# Substitutions in a minibinder against a bacterial pyrophosphokinase

The target is bacterial 2-amino-4-hydroxy-6-hydroxymethyldihydropteridine pyrophosphokinase.

Target sequence: MKNTGKIFQEVYIGLGSNLGDRNANIDAAIDLISSNKQIEIISTSRRYETRALIKPGLPPQPDYINAAIKIETSLSPHQLLLFLMETESQLGRKYPRVSGEPRSIDLDILIFGDLIMAEKNLQIPHPELHKRMFVLLPLCDIASAEIHPALKKTIAELMKGLKENG

Starting binder sequence: SLSPLEAFAESLVEREGSEAVTTAQHLALLDVHLERIREYAAENRDDGGEGGFDDDEVDDAEAHLIELFHAIYRRLARRERARRRQ

Here is the predicted structure of the unmutated complex.
């Protein structure tokens, strides 16, 4: 534990890649995240391969690898967002983002302690978390008993609900 | 074509100056500037001005600040990496 007089929060980050060497991209992202002295990685999920959906009128997209990590950090939500944006940029992510393009890396804040935040540029918990099996699967590896602060259900319950309704 | 509140956000970054200077120092100012935008919007709303700032305008200015902050952060991080190659 880093004792800087700041409050550390438990945070879950989602990782995804569907361009290039997908595992190497996820490894590099974790390495960059671990290099920040205000971040400690607590646990890392297994990696899951997910097929991209074929949509009419669009070319097929490469399959994703998805993972999740749990960290402890003294960074504020906005500070963490900016750090993750830089991590994506160092790994070849172009800005501004273009929806639907293959991505060397996606890094998303999924849950940030008990925080509920809905700003244009930062929504916590992630608004699609409970709707996406490729998020819930790796997250459940490391956070099955974690309670979603807005929905008041565990990650395991959210995943079960998605399977039954979808 | 920046809104007045987006222009205010830019002025906060400009006053920070290029002389500050590590990624850590720059990052520490982010929440300070976000709070100043909110305070400025509230103060000008309380003055009874006809063009007071609504929540969408505040959100837009905060997003604009985040983008500016990231651009500077990238430059500083690149410079710090270059120094470590010595």
């Amino acid at each position: 534990m880093k004792n800087t007089g700041k409050i550390f929060q438990e945070v879950y980050i989602g990782l995804g890649s569907n361009l290039g060497d997908r595992n190497a991209n996820i490894d590099a992202a974790i390495d960059l995240i671990s290099s920040n002295k205000q971040i400690e990685i607590i646990s890392t999920s297994r990696r899951y391969e997910t097929r991209a959906l074929i949509k009419p009128g669009l070319p097929p997209q490469p399959d994703y690898i998805n993972a999740a990590i749990k960290i402890e950090t003294s960074l504020s939500p906005h500070q963490l967002l900016l750090f993750l944006m830089e991590t994506e940029s160092q790994l070849g992510r172009k800005y501004p983002r273009v929806s639907g393009e293959p991505r060397s890396i996606d890094l998303d804040i999924l849950i940030f302690g008990d925080l509920i935040m809905a700003e244009k540029n930062l929504q916590i918990p992630h608004p699609e978390l409970h709707k996406r099996m490729f998020v819930l699967l790796p997250l459940c590896d490391i956070a099955s008993a974690e309670i979603h602060p807005a929905l008041k259900k565990t990650i395991a319950e959210l995943m079960k609900g998605l399977k039954e309704n979808g | 074509s920046l809104s007045p509140l987006e222009a205010f956000a830019e002025s906060l970054v400009e006053r920070e100056g290029s002389e500050a200077v590590t990624t850590a120092q720059h990052l520490a100012l982010l929440d300070v500037h976000l709070e100043r935008i909110r305070e400025y919007a509230a103060e000008n709303r309380d003055d009874g001005g006809e063009g007071g700032f609504d929540d969408d305008e505040v959100d837009d200015a905060e997003a604009h600040l985040i983008e500016l902050f990231h651009a500077i952060y990238r430059r500083l991080a690149r410079r710090e990496r270059a120094r470590r190659r010595q």

All structures and binding effects described here are computed, and none comes from experimental measurement.

## 1. Position 70

The first round changes H to W at position 70, in the binder's third helix, and the substitution is predicted to be damaging. The histidine packs against target M85, E86 and Y95 and hydrogen-bonds to E86, including its backbone. Tryptophan lies against L82, M85 and Y95 but makes no such bonds, and binder R74 also loses contact with E86. The larger ring probably fits poorly beside this glutamate. The starting design remains the parent sequence.

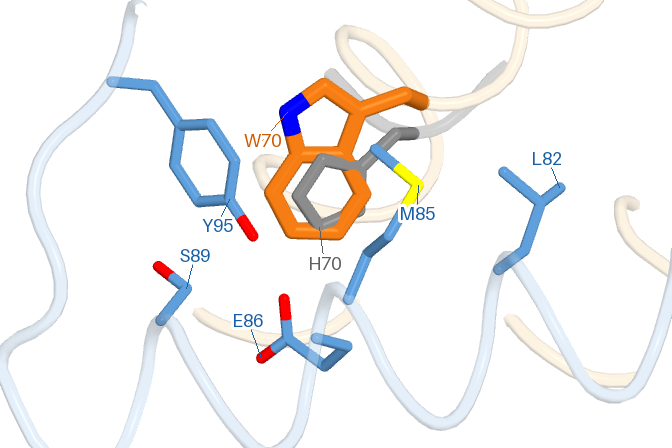
H to W at position 70 beside target L82, M85, E86, S89 and Y95, with the old side chain in gray, the new in orange and target residues in blue. Throughout, dashed lines are the polar contacts of just the one model drawn; only those that persist from model to model count as bonds in the text.

## 2. Position 69

Changing F to W at position 69, in the same helix, is predicted to be tolerated. Both rings rest on L82, a hydrophobic residue on a target helix, and the extra bulk finds no new partner. With no evident gain, the parent sequence stays as it is.

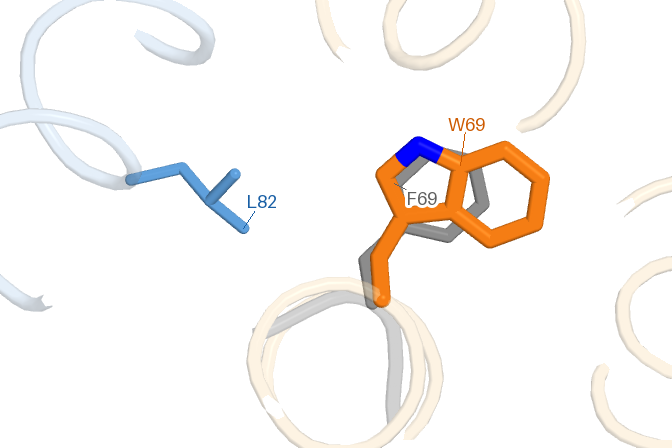
F to W at position 69, with target L82.

## 3. Position 69

F to M at position 69 is expected to help. Methionine packs on target L82 just as phenylalanine does, but further away binder R38 gains a salt bridge to target E119, and binder D59 a backbone hydrogen bond to target N121. A flexible hydrophobic chain may let the binder settle more closely than a rigid ring allows. M69 enters the parent sequence.

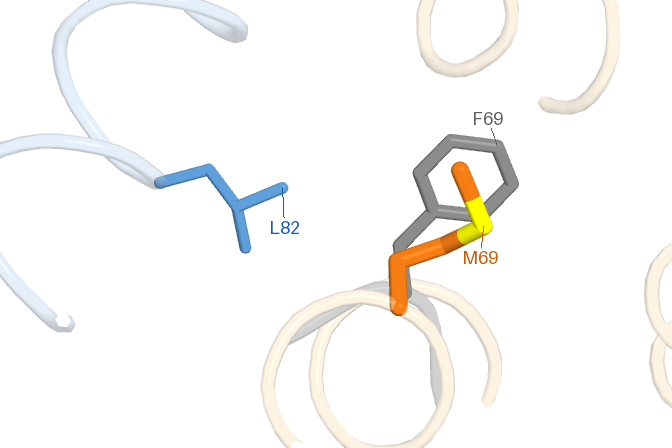
F to M at position 69, with target L82.

## 4. Positions 56 and 73

This round combines D to S at position 56 with Y to I at position 73, both in the third helix, and the pair is predicted to be damaging. Neither residue at 56 touches the target consistently, while isoleucine keeps the tyrosine's contacts with target L82 and E86. The losses lie elsewhere: binder M69 leaves L82, and binder D59 leaves target K120 and N121. The helix may shift, but neither substitution can be singled out, and both are dropped.

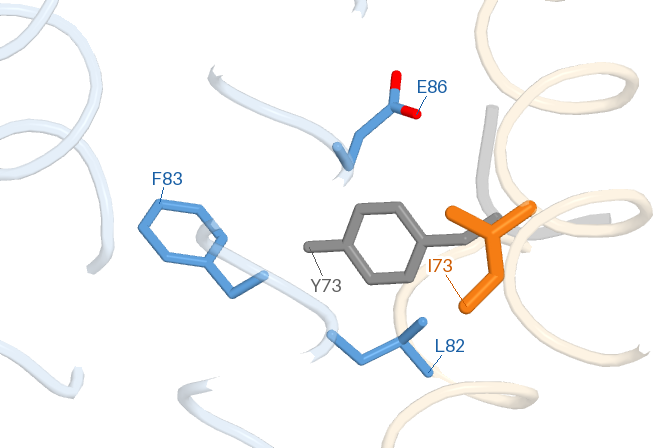
Y to I at position 73, with target L82, F83 and E86.

## 5. Position 77

Replacing A with R at position 77 is expected to hurt considerably. The alanine, in the third helix, sits against target E86. Although arginine could in principle pair with that glutamate, it only grazes F83, E86 and Q90. Binder Y73 gains contact with target F83, while binder H70 loses target Y95. The site probably suits a short side chain, and alanine stays.

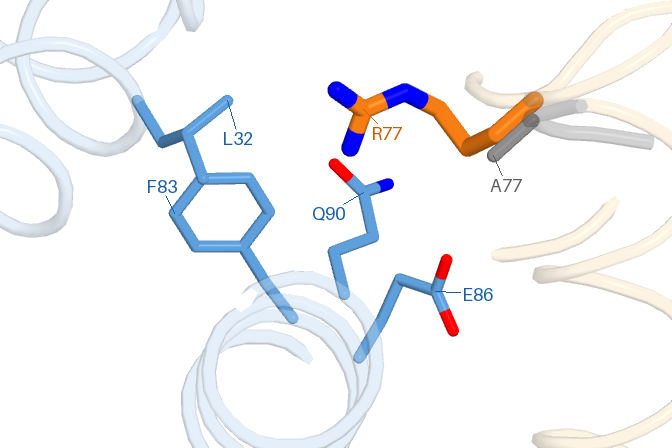
A to R at position 77, with target L32, F83, E86 and Q90.

## 6. Positions 27 and 63

Together, L to R at position 27 and A to D at position 63 are predicted to be severely damaging. L27, in the binder's second helix, packs on target Q79 and L82 and makes a backbone hydrogen bond to Q79. A63, in the third, only brushes target N121. The variant has no reliable modelled placement, so its contacts cannot be read. Putting a charge against L82 is a plausible cause, although this round cannot separate the substitutions. Neither is kept.

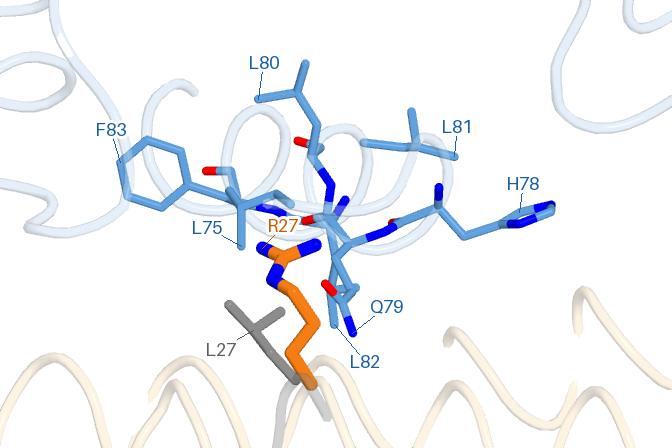
L to R at position 27, overlaid on the parent's pose, with target H78, Q79, L82 and neighbouring residues.

## 7. Position 56

A large penalty is predicted for D to Y at position 56, which is strongly damaging. The aspartate has no lasting contact with the target, yet the tyrosine variant cannot be positioned with confidence. The contacts do not explain this result, and the parent sequence keeps D56.

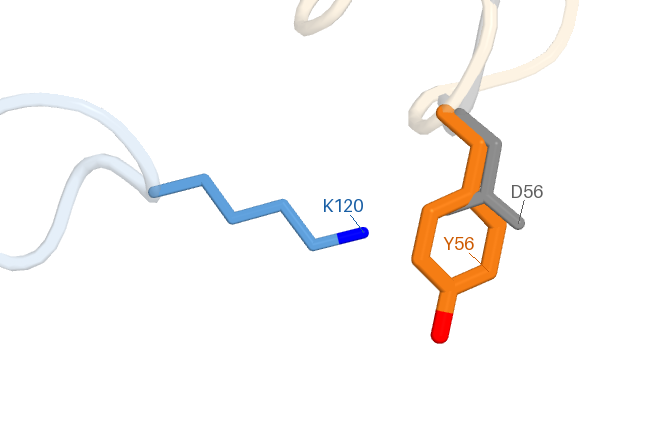
D to Y at position 56, overlaid on the parent's pose, with target K120.

## 8. Position 31

D to Y at position 31, in the second helix, is expected to hurt badly. The aspartate hydrogen-bonds to target S76 and Q79, where a loop leads into the helix bearing L82. With tyrosine, no dependable binding arrangement emerges. A compact carboxylate accepts hydrogen bonds at close range, which a long aromatic side chain probably cannot reproduce here. D31 is retained.

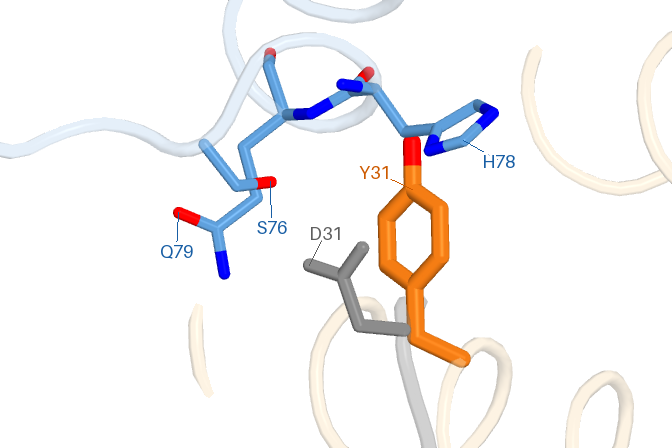
D to Y at position 31, overlaid on the parent's pose, with target S76, H78 and Q79.

## 9. Position 30

Exchanging L for V at position 30 is predicted to be advantageous. The leucine, in the second helix, packs on target H78 and L82; valine keeps both and adds Q79. Binder Y73 also reaches target F83, although binder D59 loses its backbone bond to N121 and binder H70 its contact with L82. The shorter side chain may allow the two proteins' helices to approach more closely. V30 joins M69 in the parent sequence.

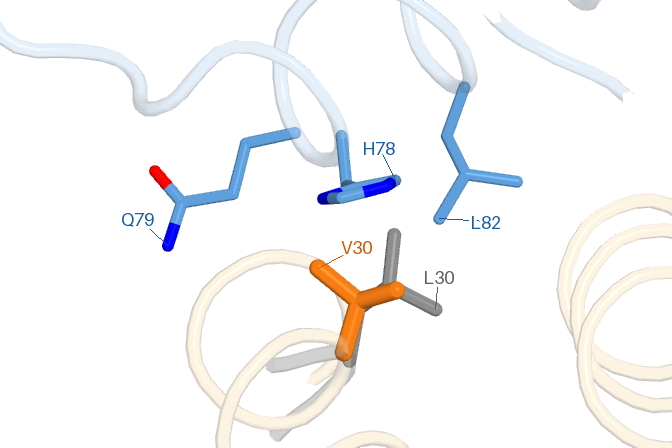
L to V at position 30, with target H78, Q79 and L82.

## 10. Position 59

The substitution of D to Q at position 59, in the third helix, is predicted to be highly damaging. The aspartate makes only glancing contact with target K120, yet the glutamine variant's placement is uncertain. Lost attraction to the lysine may contribute, but so slight a contact does not account for the size of the effect. D59 stays.

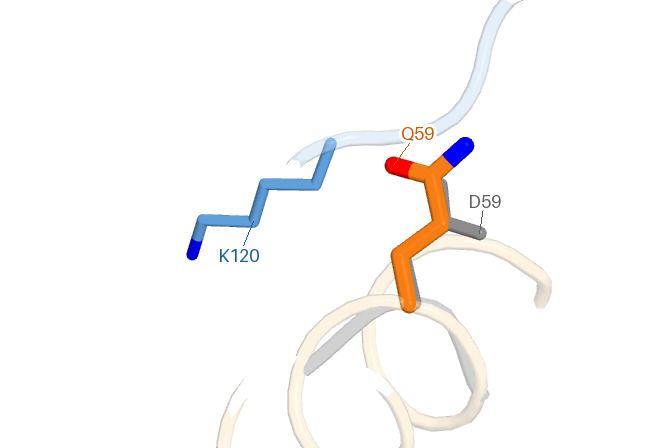
D to Q at position 59, overlaid on the parent's pose, with target K120.

## 11. Position 69

M to W at position 69 is expected to hurt substantially. Tryptophan still packs on target L82, which binder I66 and H70 now touch too. However, the salt bridge from binder R38 to E119 disappears, as do the hydrogen bond from H70 to the M85 backbone and the contact of Y73 with F83.

Tryptophan is tolerated in round 2, but there it replaces phenylalanine in a binder without V30. Both results fit the inference that either ring prevents the closer seating that methionine permits. M69 is retained.

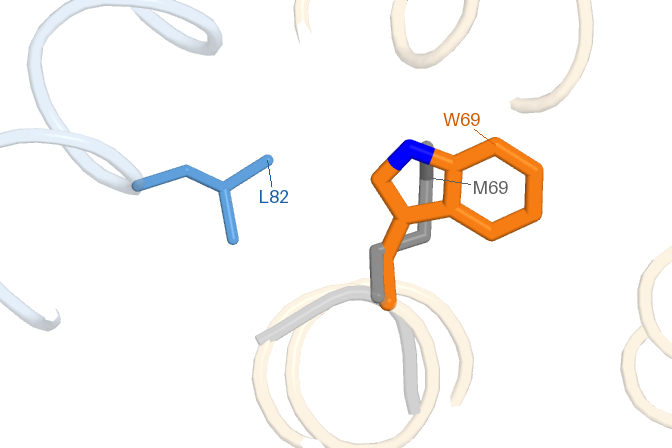
M to W at position 69, with target L82.

## 12. Position 60

Changing D to M at position 60, in the third helix, is predicted to be very damaging. The aspartate forms a salt bridge with K120 on a target loop. Uncharged methionine cannot do so, and the variant has no convincing modelled position on the target. The ion pair may anchor this end of the helix, and D60 stays.

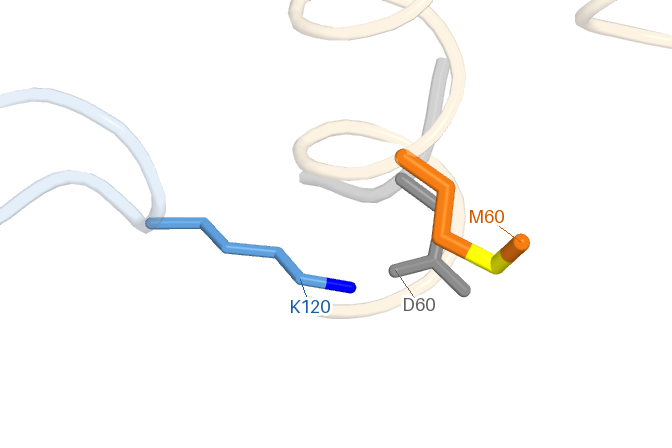
D to M at position 60, overlaid on the parent's pose, with target K120.

## 13. Position 60

D to W at position 60 is expected to hurt greatly. This also removes the charge that pairs with target K120, and again the complex cannot be modelled reliably. Since a flexible chain and a broad ring fare alike, the missing carboxylate is the likeliest shared cause. The parent sequence is unchanged.

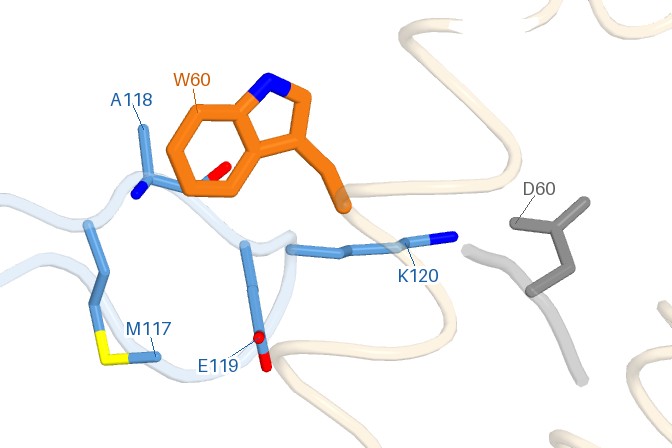
D to W at position 60, overlaid on the parent's pose, with target M117, A118, E119 and K120.

## 14. Position 27

With L to I at position 27, the predicted effect is severely damaging. Leucine packs on target Q79 and L82 and bonds to Q79 through its backbone, whereas the isoleucine variant finds no trustworthy placement. Isoleucine is similarly hydrophobic but branches nearer the backbone. Taken with round 6, this suggests that the site depends on leucine's particular shape, and L27 stays.

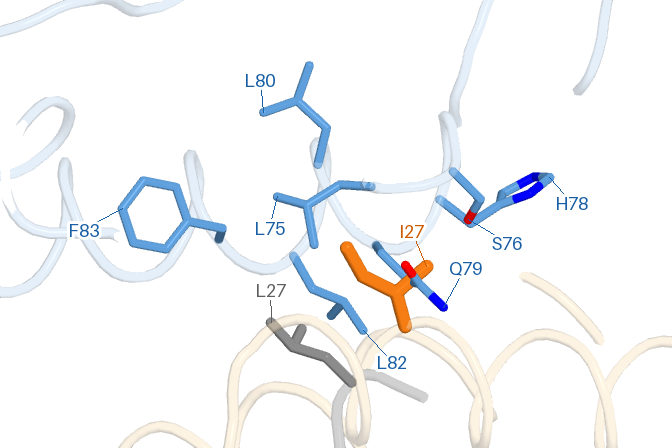
L to I at position 27, overlaid on the parent's pose, with target H78, Q79, L82 and neighbouring residues.

## 15. Positions 34 and 70

The combination of L to Y at position 34 and H to F at position 70 is predicted to be advantageous. In the second helix, tyrosine preserves the leucine's packing on target H78 and adds a hydrogen bond to E119, on a target strand. Phenylalanine gives up the histidine's hydrogen bonds to M85 and E86 and its contact with Y95, packing instead on M85, E86 and S89. Binder I66 gains target L81 and L82, while binder R74 loses E86.

The hydrogen bonds at 70 thus appear dispensable in this setting, so the penalty for tryptophan in round 1 may owe more to bulk. Neither substitution can be credited alone, and both enter the parent sequence.

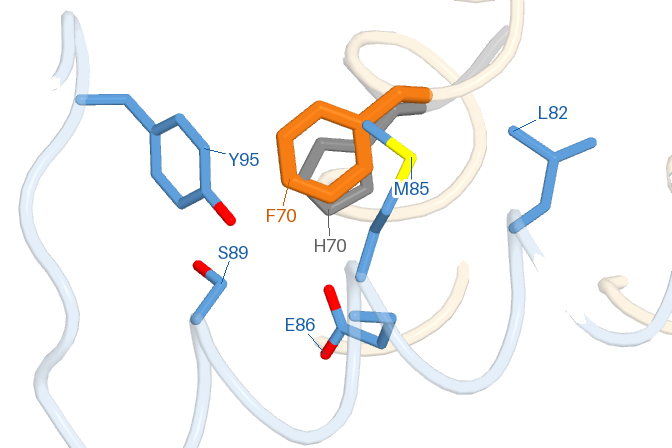
H to F at position 70, with target L82, M85, E86, S89 and Y95.

## 16. Position 63

On its own, A to D at position 63 is predicted to be tolerated. Both residues pack against target K120, and binder D59 gains contact with it too, but the new carboxylate forms no salt bridge. This points toward the arginine at 27 as the problem in round 6, although the parent sequence has since changed. A63 is retained.

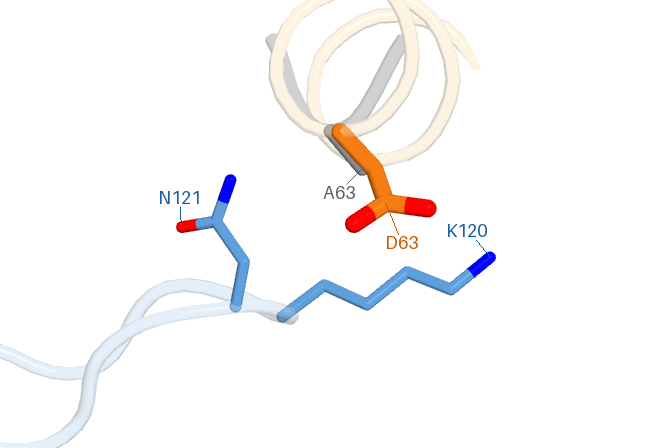
A to D at position 63, with target K120 and N121.

## 17. Position 70

F to L at position 70 is expected to hurt. Leucine keeps target M85 and E86 but trades S89 for Y95. Binder R74 gains contact with S89 and binder D59 with K120, while Y34 loses its hydrogen bond to E119 and I66 its packing on L81. Since leucine falls short of phenylalanine and tryptophan of histidine, a single flat ring may fit this site best. F70 stays.

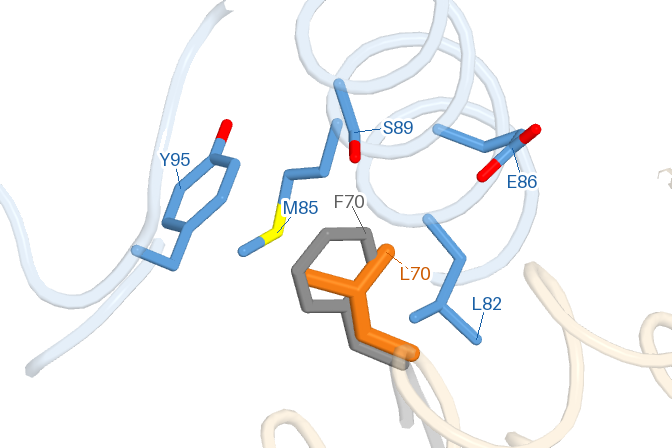
F to L at position 70, with target L82, M85, E86, S89 and Y95.

## The resulting design and the target's preferences

The best design is the one from round 15, which carries V30, Y34, M69 and F70. It is predicted to bind far better than the starting design, with a confidently modelled interface.

Final binder sequence: SLSPLEAFAESLVEREGSEAVTTAQHLALVDVHYERIREYAAENRDDGGEGGFDDDEVDDAEAHLIELMFAIYRRLARRERARRRQ

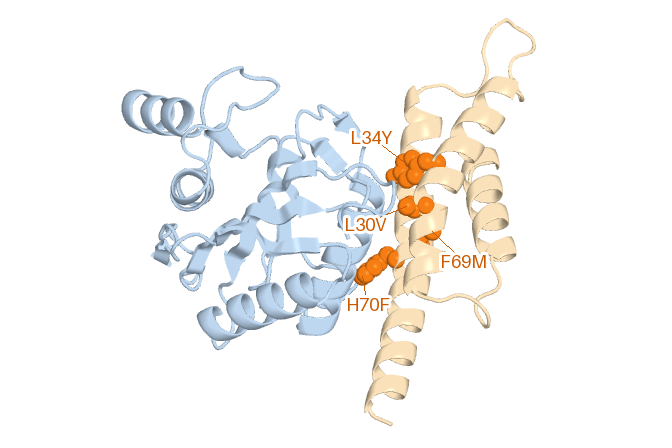
The whole final complex, with the target in pale blue, the binder in pale orange and side chains that differ from the start as orange spheres.

The predictions favor close packing along the target helix from H78 to Q90, centred on L82, which binder L27, V30, I66, M69 and Y73 all touch. The preferred side chains are leucine at 27, the smaller valine at 30, flexible methionine at 69 and a small residue at 77. Phenylalanine at 70, against target M85, E86 and S89, is favored in combination with tyrosine at 34, which spans target H78 and E119.

Around this core, the predictions favor aspartate at 31, hydrogen-bonding to target S76 and H78, and aspartate at 60, pairing with target K120. Binder R38 and R81 form salt bridges with target E119 and E86, although neither is varied here. The aspartates at 56 and 59 also appear worth keeping despite their sparse contacts, while 63 accepts alanine or aspartate.

The substitutions to avoid, on these predictions, are tryptophan in place of M69, tryptophan or leucine at 70, arginine at 77, tyrosine at 31 or 56, glutamine at 59, a hydrophobic residue in place of D60, and even the conservative change to isoleucine at 27.